# Mutating a minibinder against a Streptomyces DUF1877 protein

A tryptophan sits on a helix at one side of this binding site, accompanied by leucines, prolines and many basic residues. The target is a DUF1877 domain-containing protein from an unclassified Streptomyces, and its partner is a 91-residue minibinder.

Target sequence: MNAYLQLRAVPPSALRNSATWLRKLFDDDDLAGDAVRDRMNRHRARNLDGHYGDHQLLYADAQVVLGGERVYPAGSKEPPFVVLTVAQATRVATFLTGSDFDDLWRPARAELLPRYGGAAEETRTRAAFASAHRELTAFYTATARHRNAVVKWLVP

Starting binder: SDSADEEIAEQLKEVLEKYGYDYVPNDPLPGGIFTLTLNLDGEEEEVTIDAEDYPMSNAFILEFLQMILGFLSDDDPNLEFELEYEPDDDQ

Co-folded model of the target and the binder:
Amino acid sequence: MNAYLQLRAVPPSALRNSATWLRKLFDDDDLAGDAVRDRMNRHRARNLDGHYGDHQLLYADAQVVLGGERVYPAGSKEPPFVVLTVAQATRVATFLTGSDFDDLWRPARAELLPRYGGAAEETRTRAAFASAHRELTAFYTATARHRNAVVKWLVP
Amino acid sequence: SDSADEEIAEQLKEVLEKYGYDYVPNDPLPGGIFTLTLNLDGEEEEVTIDAEDYPMSNAFILEFLQMILGFLSDDDPNLEFELEYEPDDDQ
């Protein structure tokens, strides 16, 4: 099954909570009014376009970008959360900011292009992954600037 | 910013102390409603946090407030804010 990655910045102490509490904090968009929530979520929340496995091909040499410690909810049928500490999120931000996207794309393109219409579609496919890379970089940069941790959710 | 982080920490300590609570990071947050009032683009906004909805420590609420202010100040570096606290009526 192809999963999609959702990311949220969270307070560092949220990582000490159980998977049940991580789910509540991950889904808790009710703390603020609409204007405050919209502005906060501009930087705190991302839903990454494209399948997790496809993005993972780009970041083969920095798997913490899309990986991390898995935390399973009670009941076992829900997908796991994947968590990064503040230090790990900071290292991801440094990696993404310092990366040349072409250096990430080149080793991955041979495997990615057949999934997205082949070489005839390369310009469009590369642009979509480059856009997702910029969004991920912005997310981690803002998260690291404010010393937050990260919770990821692999949504079927 | 570091300045906003320190200011909200002092405000949290002050609102807790008004009702006889010390800020101790690993202590549970006392019950009640915390209200953060903000000025966003000239409009007054409120964030309401009900302690009953979360089993929070003092450190968690502080970190949560700092996260809110941090992300908002990316778009408004002169963000002004005030924290208020209304304890539960346990009587």

All structures and binding outcomes here are computed predictions, untested by experiment. Each mutant is built on the best design so far and compared with it, and only improvements carry forward.

## Mutant 1: M67->S

If M67->S is made, does predicted binding suffer?

Result: Yes, it suffers. In the binder's second helix, M67 lies against the target's V10, P11, R44 and N148. Serine offers only a hydrogen bond to N148 and is probably too short to fill the space.

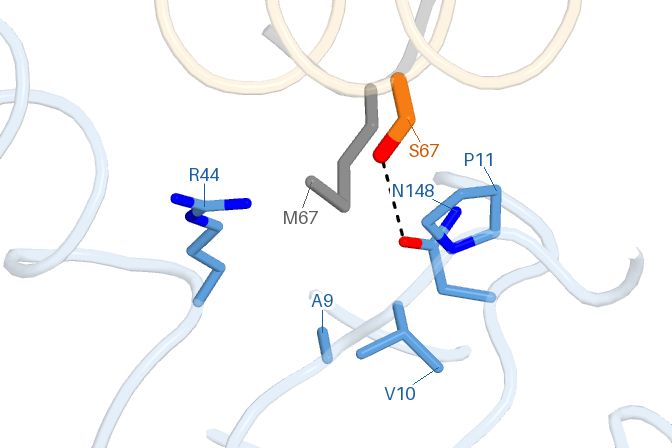
M67->S near target V10, P11, R44 and N148, with the old side chain gray, the new one orange and target residues blue. Only one of the repeated predictions is pictured each time, with dashes for its possible hydrogen bonds; a bond that most other predictions lack is treated as absent in the text.

## Mutant 2: F71->N

Does F71->N deserve priority when choosing binders to make?

Result: No, predicted binding falls sharply. F71, also in the second helix, nestles among the target's A9, M40, H43, R44, A142, T143 and H146. The asparagine mutant cannot be placed reliably, perhaps because a small polar group cannot fill this pocket.

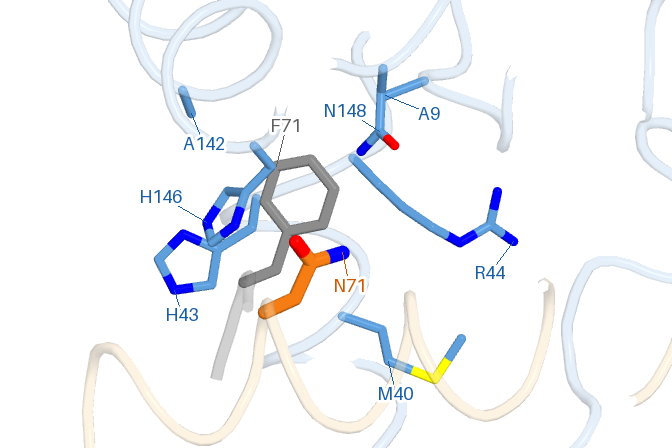
F71->N among target A9, M40, H43, R44 and H146.

## Mutant 3: F71->Q

Is F71->Q expected to hold the target more firmly?

Result: No, less firmly. Of the ring's target partners, glutamine retains only H43, and the binder's D75 loses its hydrogen bond to that histidine. The pocket appears to prefer a broad, nonpolar surface.

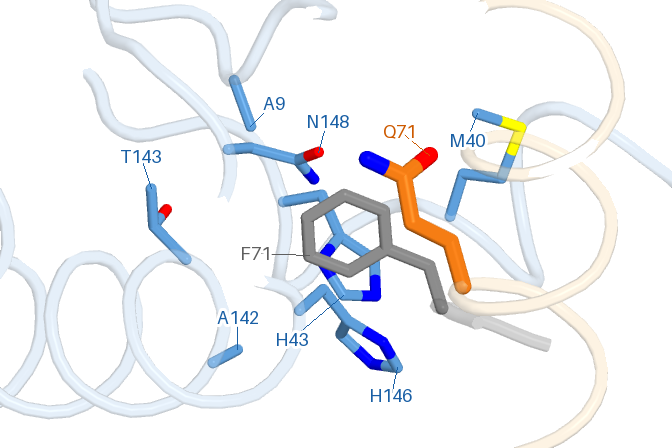
F71->Q among target A9, M40, H43, T143 and H146.

## Mutant 4: M67->I

Does M67->I raise, lower or preserve predicted binding?

Result: It lowers it greatly. No trustworthy bound structure emerges to compare with methionine's contacts. Isoleucine is also hydrophobic, so its shorter shape, branched near the backbone, may be the difficulty.

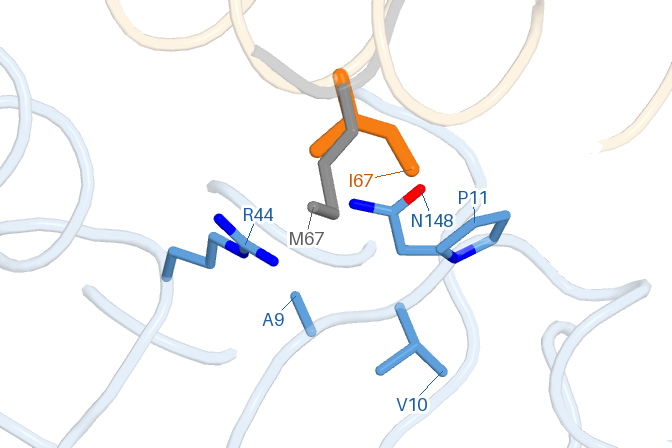
M67->I near target V10, P11, R44 and N148.

## Mutant 5: L72->F

Does L72->F give the target a stronger predicted partner?

Result: No, a much weaker one. From the second helix, L72 rests on the target's V36, R39 and M40. The larger ring may crowd them, though the mutant's placement is too uncertain to tell.

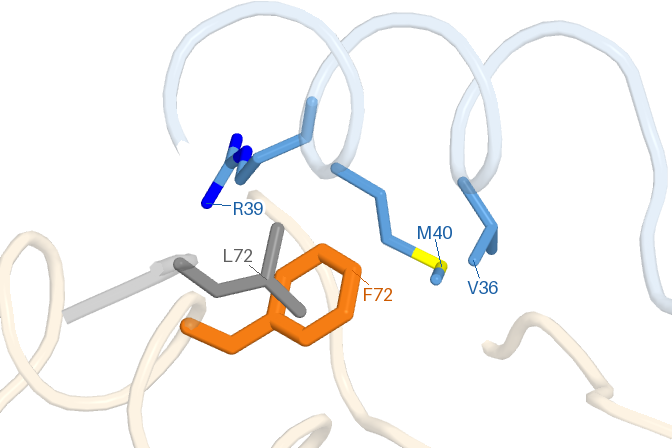
L72->F beside target V36, R39 and M40.

## Mutant 6: A59->E

Would A59->E harm modelled binding?

Result: No, it improves, and the mutation is kept. Early in the second helix, alanine only grazes the target's S13. Glutamate reaches the target's R16 and forms a salt bridge, the likely source of the gain.

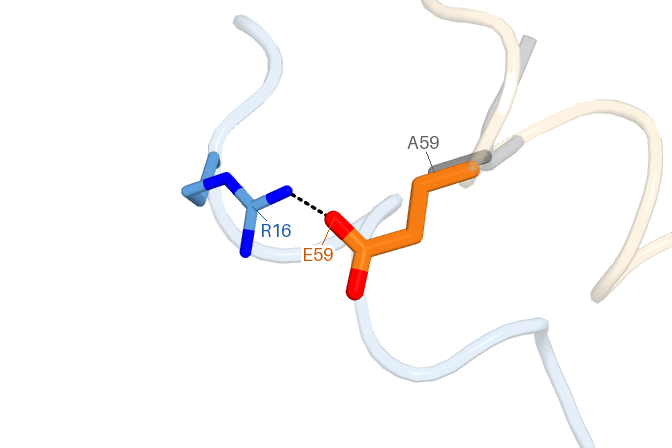
A59->E beside target R16.

## Mutant 7: D5->N, D53->H and E63->S

Should a binder combining D5->N, D53->H and E63->S move up the queue?

Result: No, expected binding drops steeply. In the first helix, N5 gives up a salt bridge to the target's R147. Loop position 53 keeps its backbone hydrogen bond to the target's K24. In the second helix, S63 still touches the target's P11 but loses P12 and the hydrogen bonds to S13. This mutant cannot separate their effects.

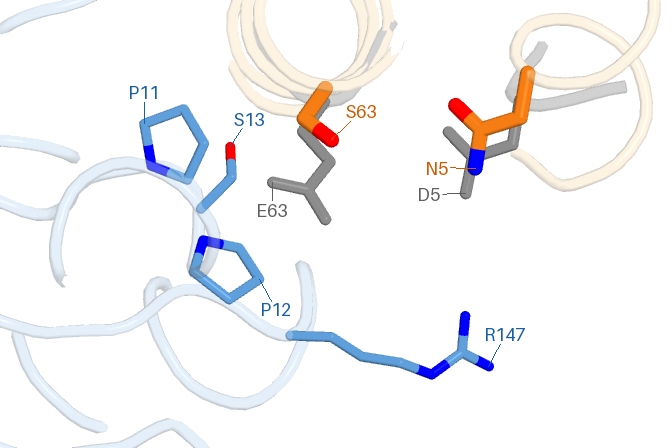
E63->S and D5->N with target P11, P12, S13 and R147.

## Mutant 8: F71->M

Does F71->M tighten the predicted grip on the target?

Result: No, it loosens it considerably. Methionine reaches the target's H43, R44 and H146 but misses A9, M40, A142 and T143. Hydrophobicity alone seems insufficient without the ring's bulk and shape.

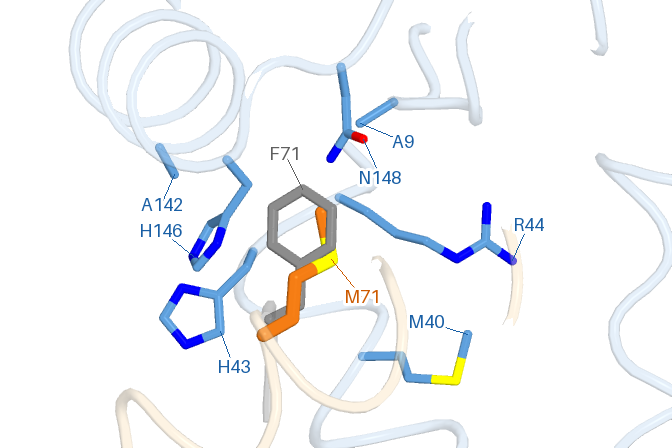
F71->M among target A9, M40, H43, R44 and H146.

## Mutant 9: M67->Q

Does computed binding rise, fall or hold with M67->Q?

Result: It rises, and Q67 joins E59 in the best design so far. Glutamine keeps methionine's contact with the target's P11, trades V10 for M40, and hydrogen-bonds to R44, N148 and the backbone of A9. It probably succeeds by pairing polar groups with a reach that serine and isoleucine lack.

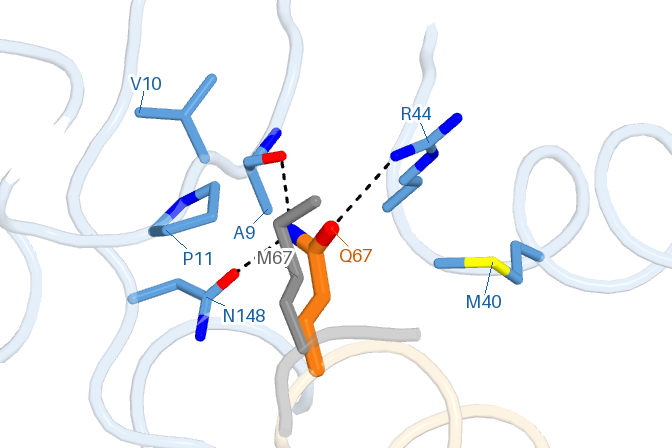
M67->Q among target A9, P11, M40, R44 and N148.

## Mutant 10: P55->M, E63->W and G70->Q

If P55->M, E63->W and G70->Q are made together, does predicted binding suffer?

Result: Yes, severely. Beforehand, loop residue P55 brushes the target's W21, E63 hydrogen-bonds to the target's S13, and the backbone of G70 bonds to the target's H146. The mutant has no dependable bound arrangement, so contacts cannot single out a cause.

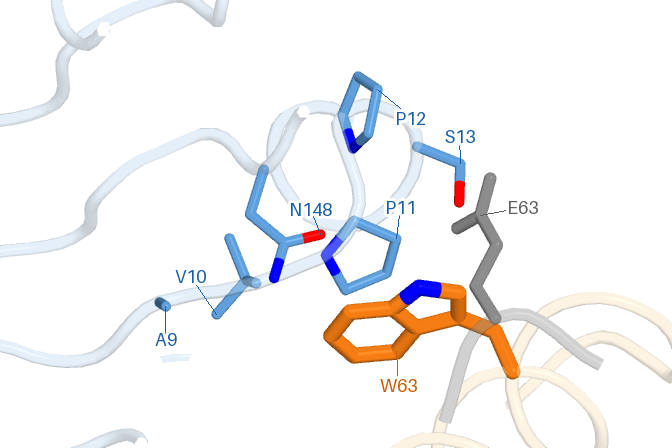
E63->W near target P11, P12 and S13.

## Mutant 11: L72->T

Is L72->T worth prioritizing?

Result: No, predicted binding declines. Leucine touches the target's R39 and M40, whereas threonine reaches only R39. The binder's Q67 also loses its hydrogen bond to the target's R44. Since phenylalanine fares poorly too, a medium-sized aliphatic side chain seems the best fit.

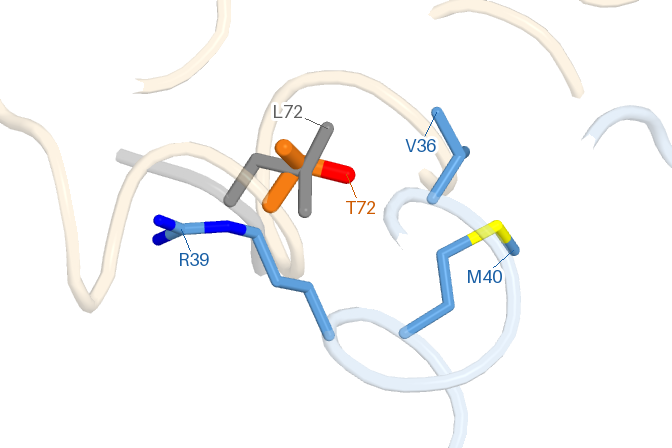
L72->T beside target V36, R39 and M40.

## Mutant 12: T48->K, Y54->M and I68->T

Are T48->K, Y54->M and I68->T together predicted to secure the target more firmly?

Result: Yes, more firmly, and all three carry forward. In the loop, M54 keeps tyrosine's contacts with the target's W21 and K24 and adds L25, while the binder's P55 settles against that tryptophan. Position 48, in the second strand, still only skims the target's L31, and position 68, in the second helix, still meets the target's M40. A flexible methionine may suit the nonpolar patch better, but no mutant tests it alone.

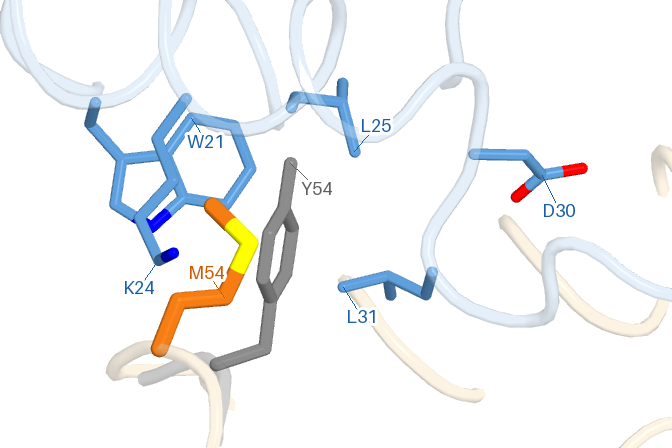
Y54->M near target W21, K24 and L25.

## Mutant 13: G70->R

Does G70->R strengthen, weaken or preserve modelled binding?

Result: It weakens it greatly. Glycine, in the second helix, bonds through its backbone to the target's H146. Arginine also engages H146 but brings a positive charge close to the target's R147. Repulsion may explain the drop, along with lost contacts from binder Q67 to target R44 and from binder F71 to target A9.

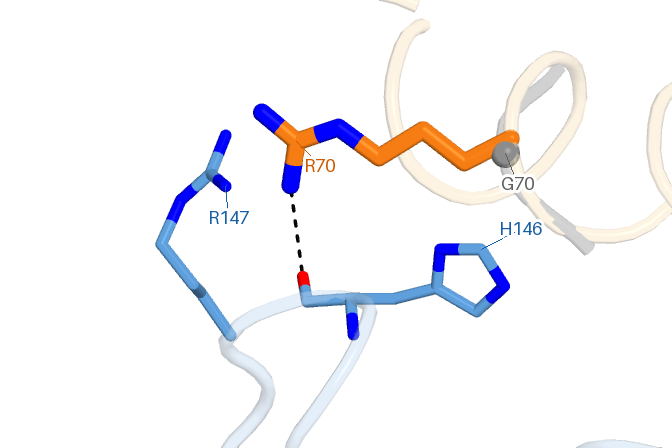
G70->R beside target H146 and R147.

## Mutant 14: D74->F

Is the binder expected to be a stronger partner with D74->F?

Result: No, a far weaker one. Late in the second helix, D74 forms a salt bridge with the target's R145 and a hydrogen bond with H146. Phenylalanine leans on the target's H43 and R145, which apparently cannot repay the loss of both polar interactions.

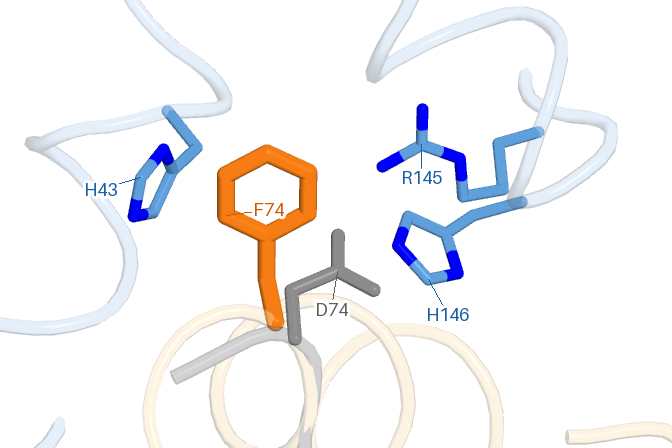
D74->F beside target H43, R145 and H146.

## Mutant 15: E63->N

Would predicted binding suffer with E63->N?

Result: Yes, heavily. Asparagine keeps the target's P11 and a hydrogen bond to S13, but loses P12 and the bond to the S13 backbone. Glutamate's length and charge probably both help it engage that backbone, a contact serine also lacks.

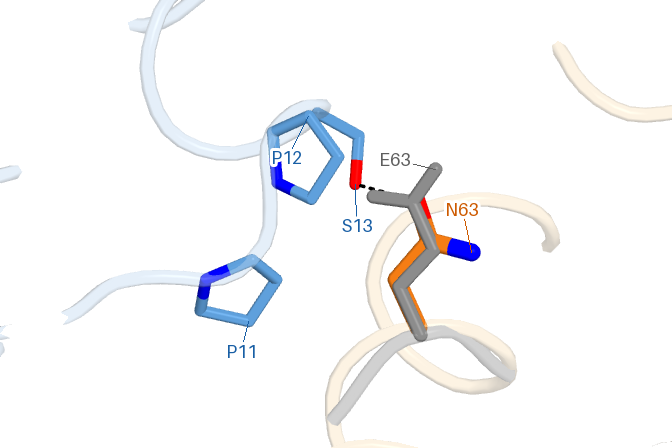
E63->N beside target P11, P12 and S13.

## Mutant 16: F60->D

Should F60->D be among the first binders made?

Result: No, computed binding plunges. From the second helix, F60 covers the target's P11, A14, W21 and L25. Aspartate hydrogen-bonds to the target's S13 and N17 but retains only W21 of that patch. The new bonds seem a poor exchange for nonpolar coverage.

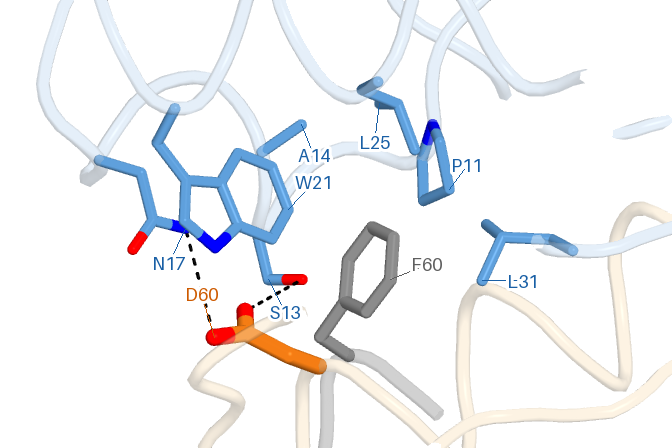
F60->D among target P11, S13, A14, N17, W21 and L25.

## Mutant 17: L72->T alongside K48, M54 and T68

With K48, M54 and T68 now in the binder, does L72->T raise, lower or preserve predicted binding?

Result: It lowers it, this time by a wide margin. Where leucine sits against the target's R39 and M40, threonine makes only glancing contact. The binder's D41 also loses its salt bridge to target R39, and binder M54 slips from target K24 and L25, suggesting that leucine helps seat the wider interface.

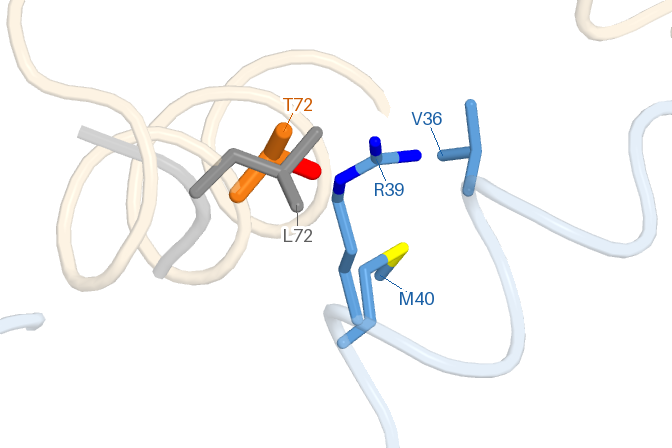
L72->T near target V36, R39 and M40.

## The resulting design

The best design overall carries T48->K, Y54->M, A59->E, M67->Q and I68->T, and is predicted to bind far better than the starting binder.

Final binder: SDSADEEIAEQLKEVLEKYGYDYVPNDPLPGGIFTLTLNLDGEEEEVKIDAEDMPMSNEFILEFLQQTLGFLSDDDPNLEFELEYEPDDDQ

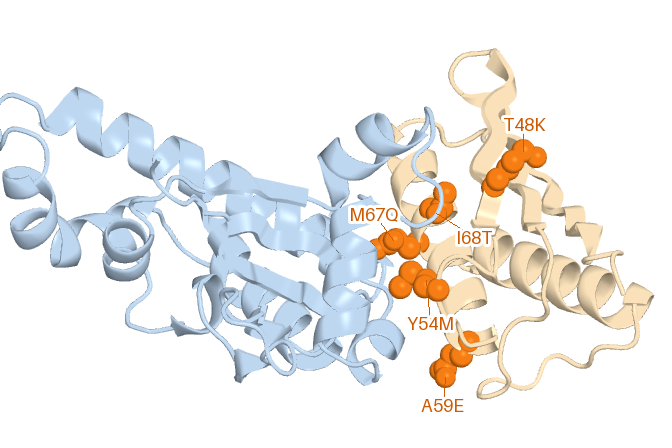
The final complex, with the target pale blue, the binder pale orange and side chains that differ from the start as orange spheres.

## What this target wants from a binder

The predictions favor an interface carried by the binder's second helix. Its nonpolar anchors are an aromatic F71 in the pocket by target H43 and H146, an aromatic F60 on the patch around target W21, and a medium-sized L72 against target R39 and M40. Loop residue M54 may add useful packing, though its contribution is not isolated.

Around these anchors, they favor polar side chains that reach specific partners: glutamine at 67 for target A9, R44 and N148, glutamate at 63 for the backbone of target S13, and acidic residues at 59 and 74 for target R16 and R145.

They argue against replacing the binder's rings at 60 and 71 with smaller or polar groups, shortening 63 or 67, putting phenylalanine or threonine at 72, trading the charge at 74 for a ring, or placing a positive charge at 70 beside the target's R147.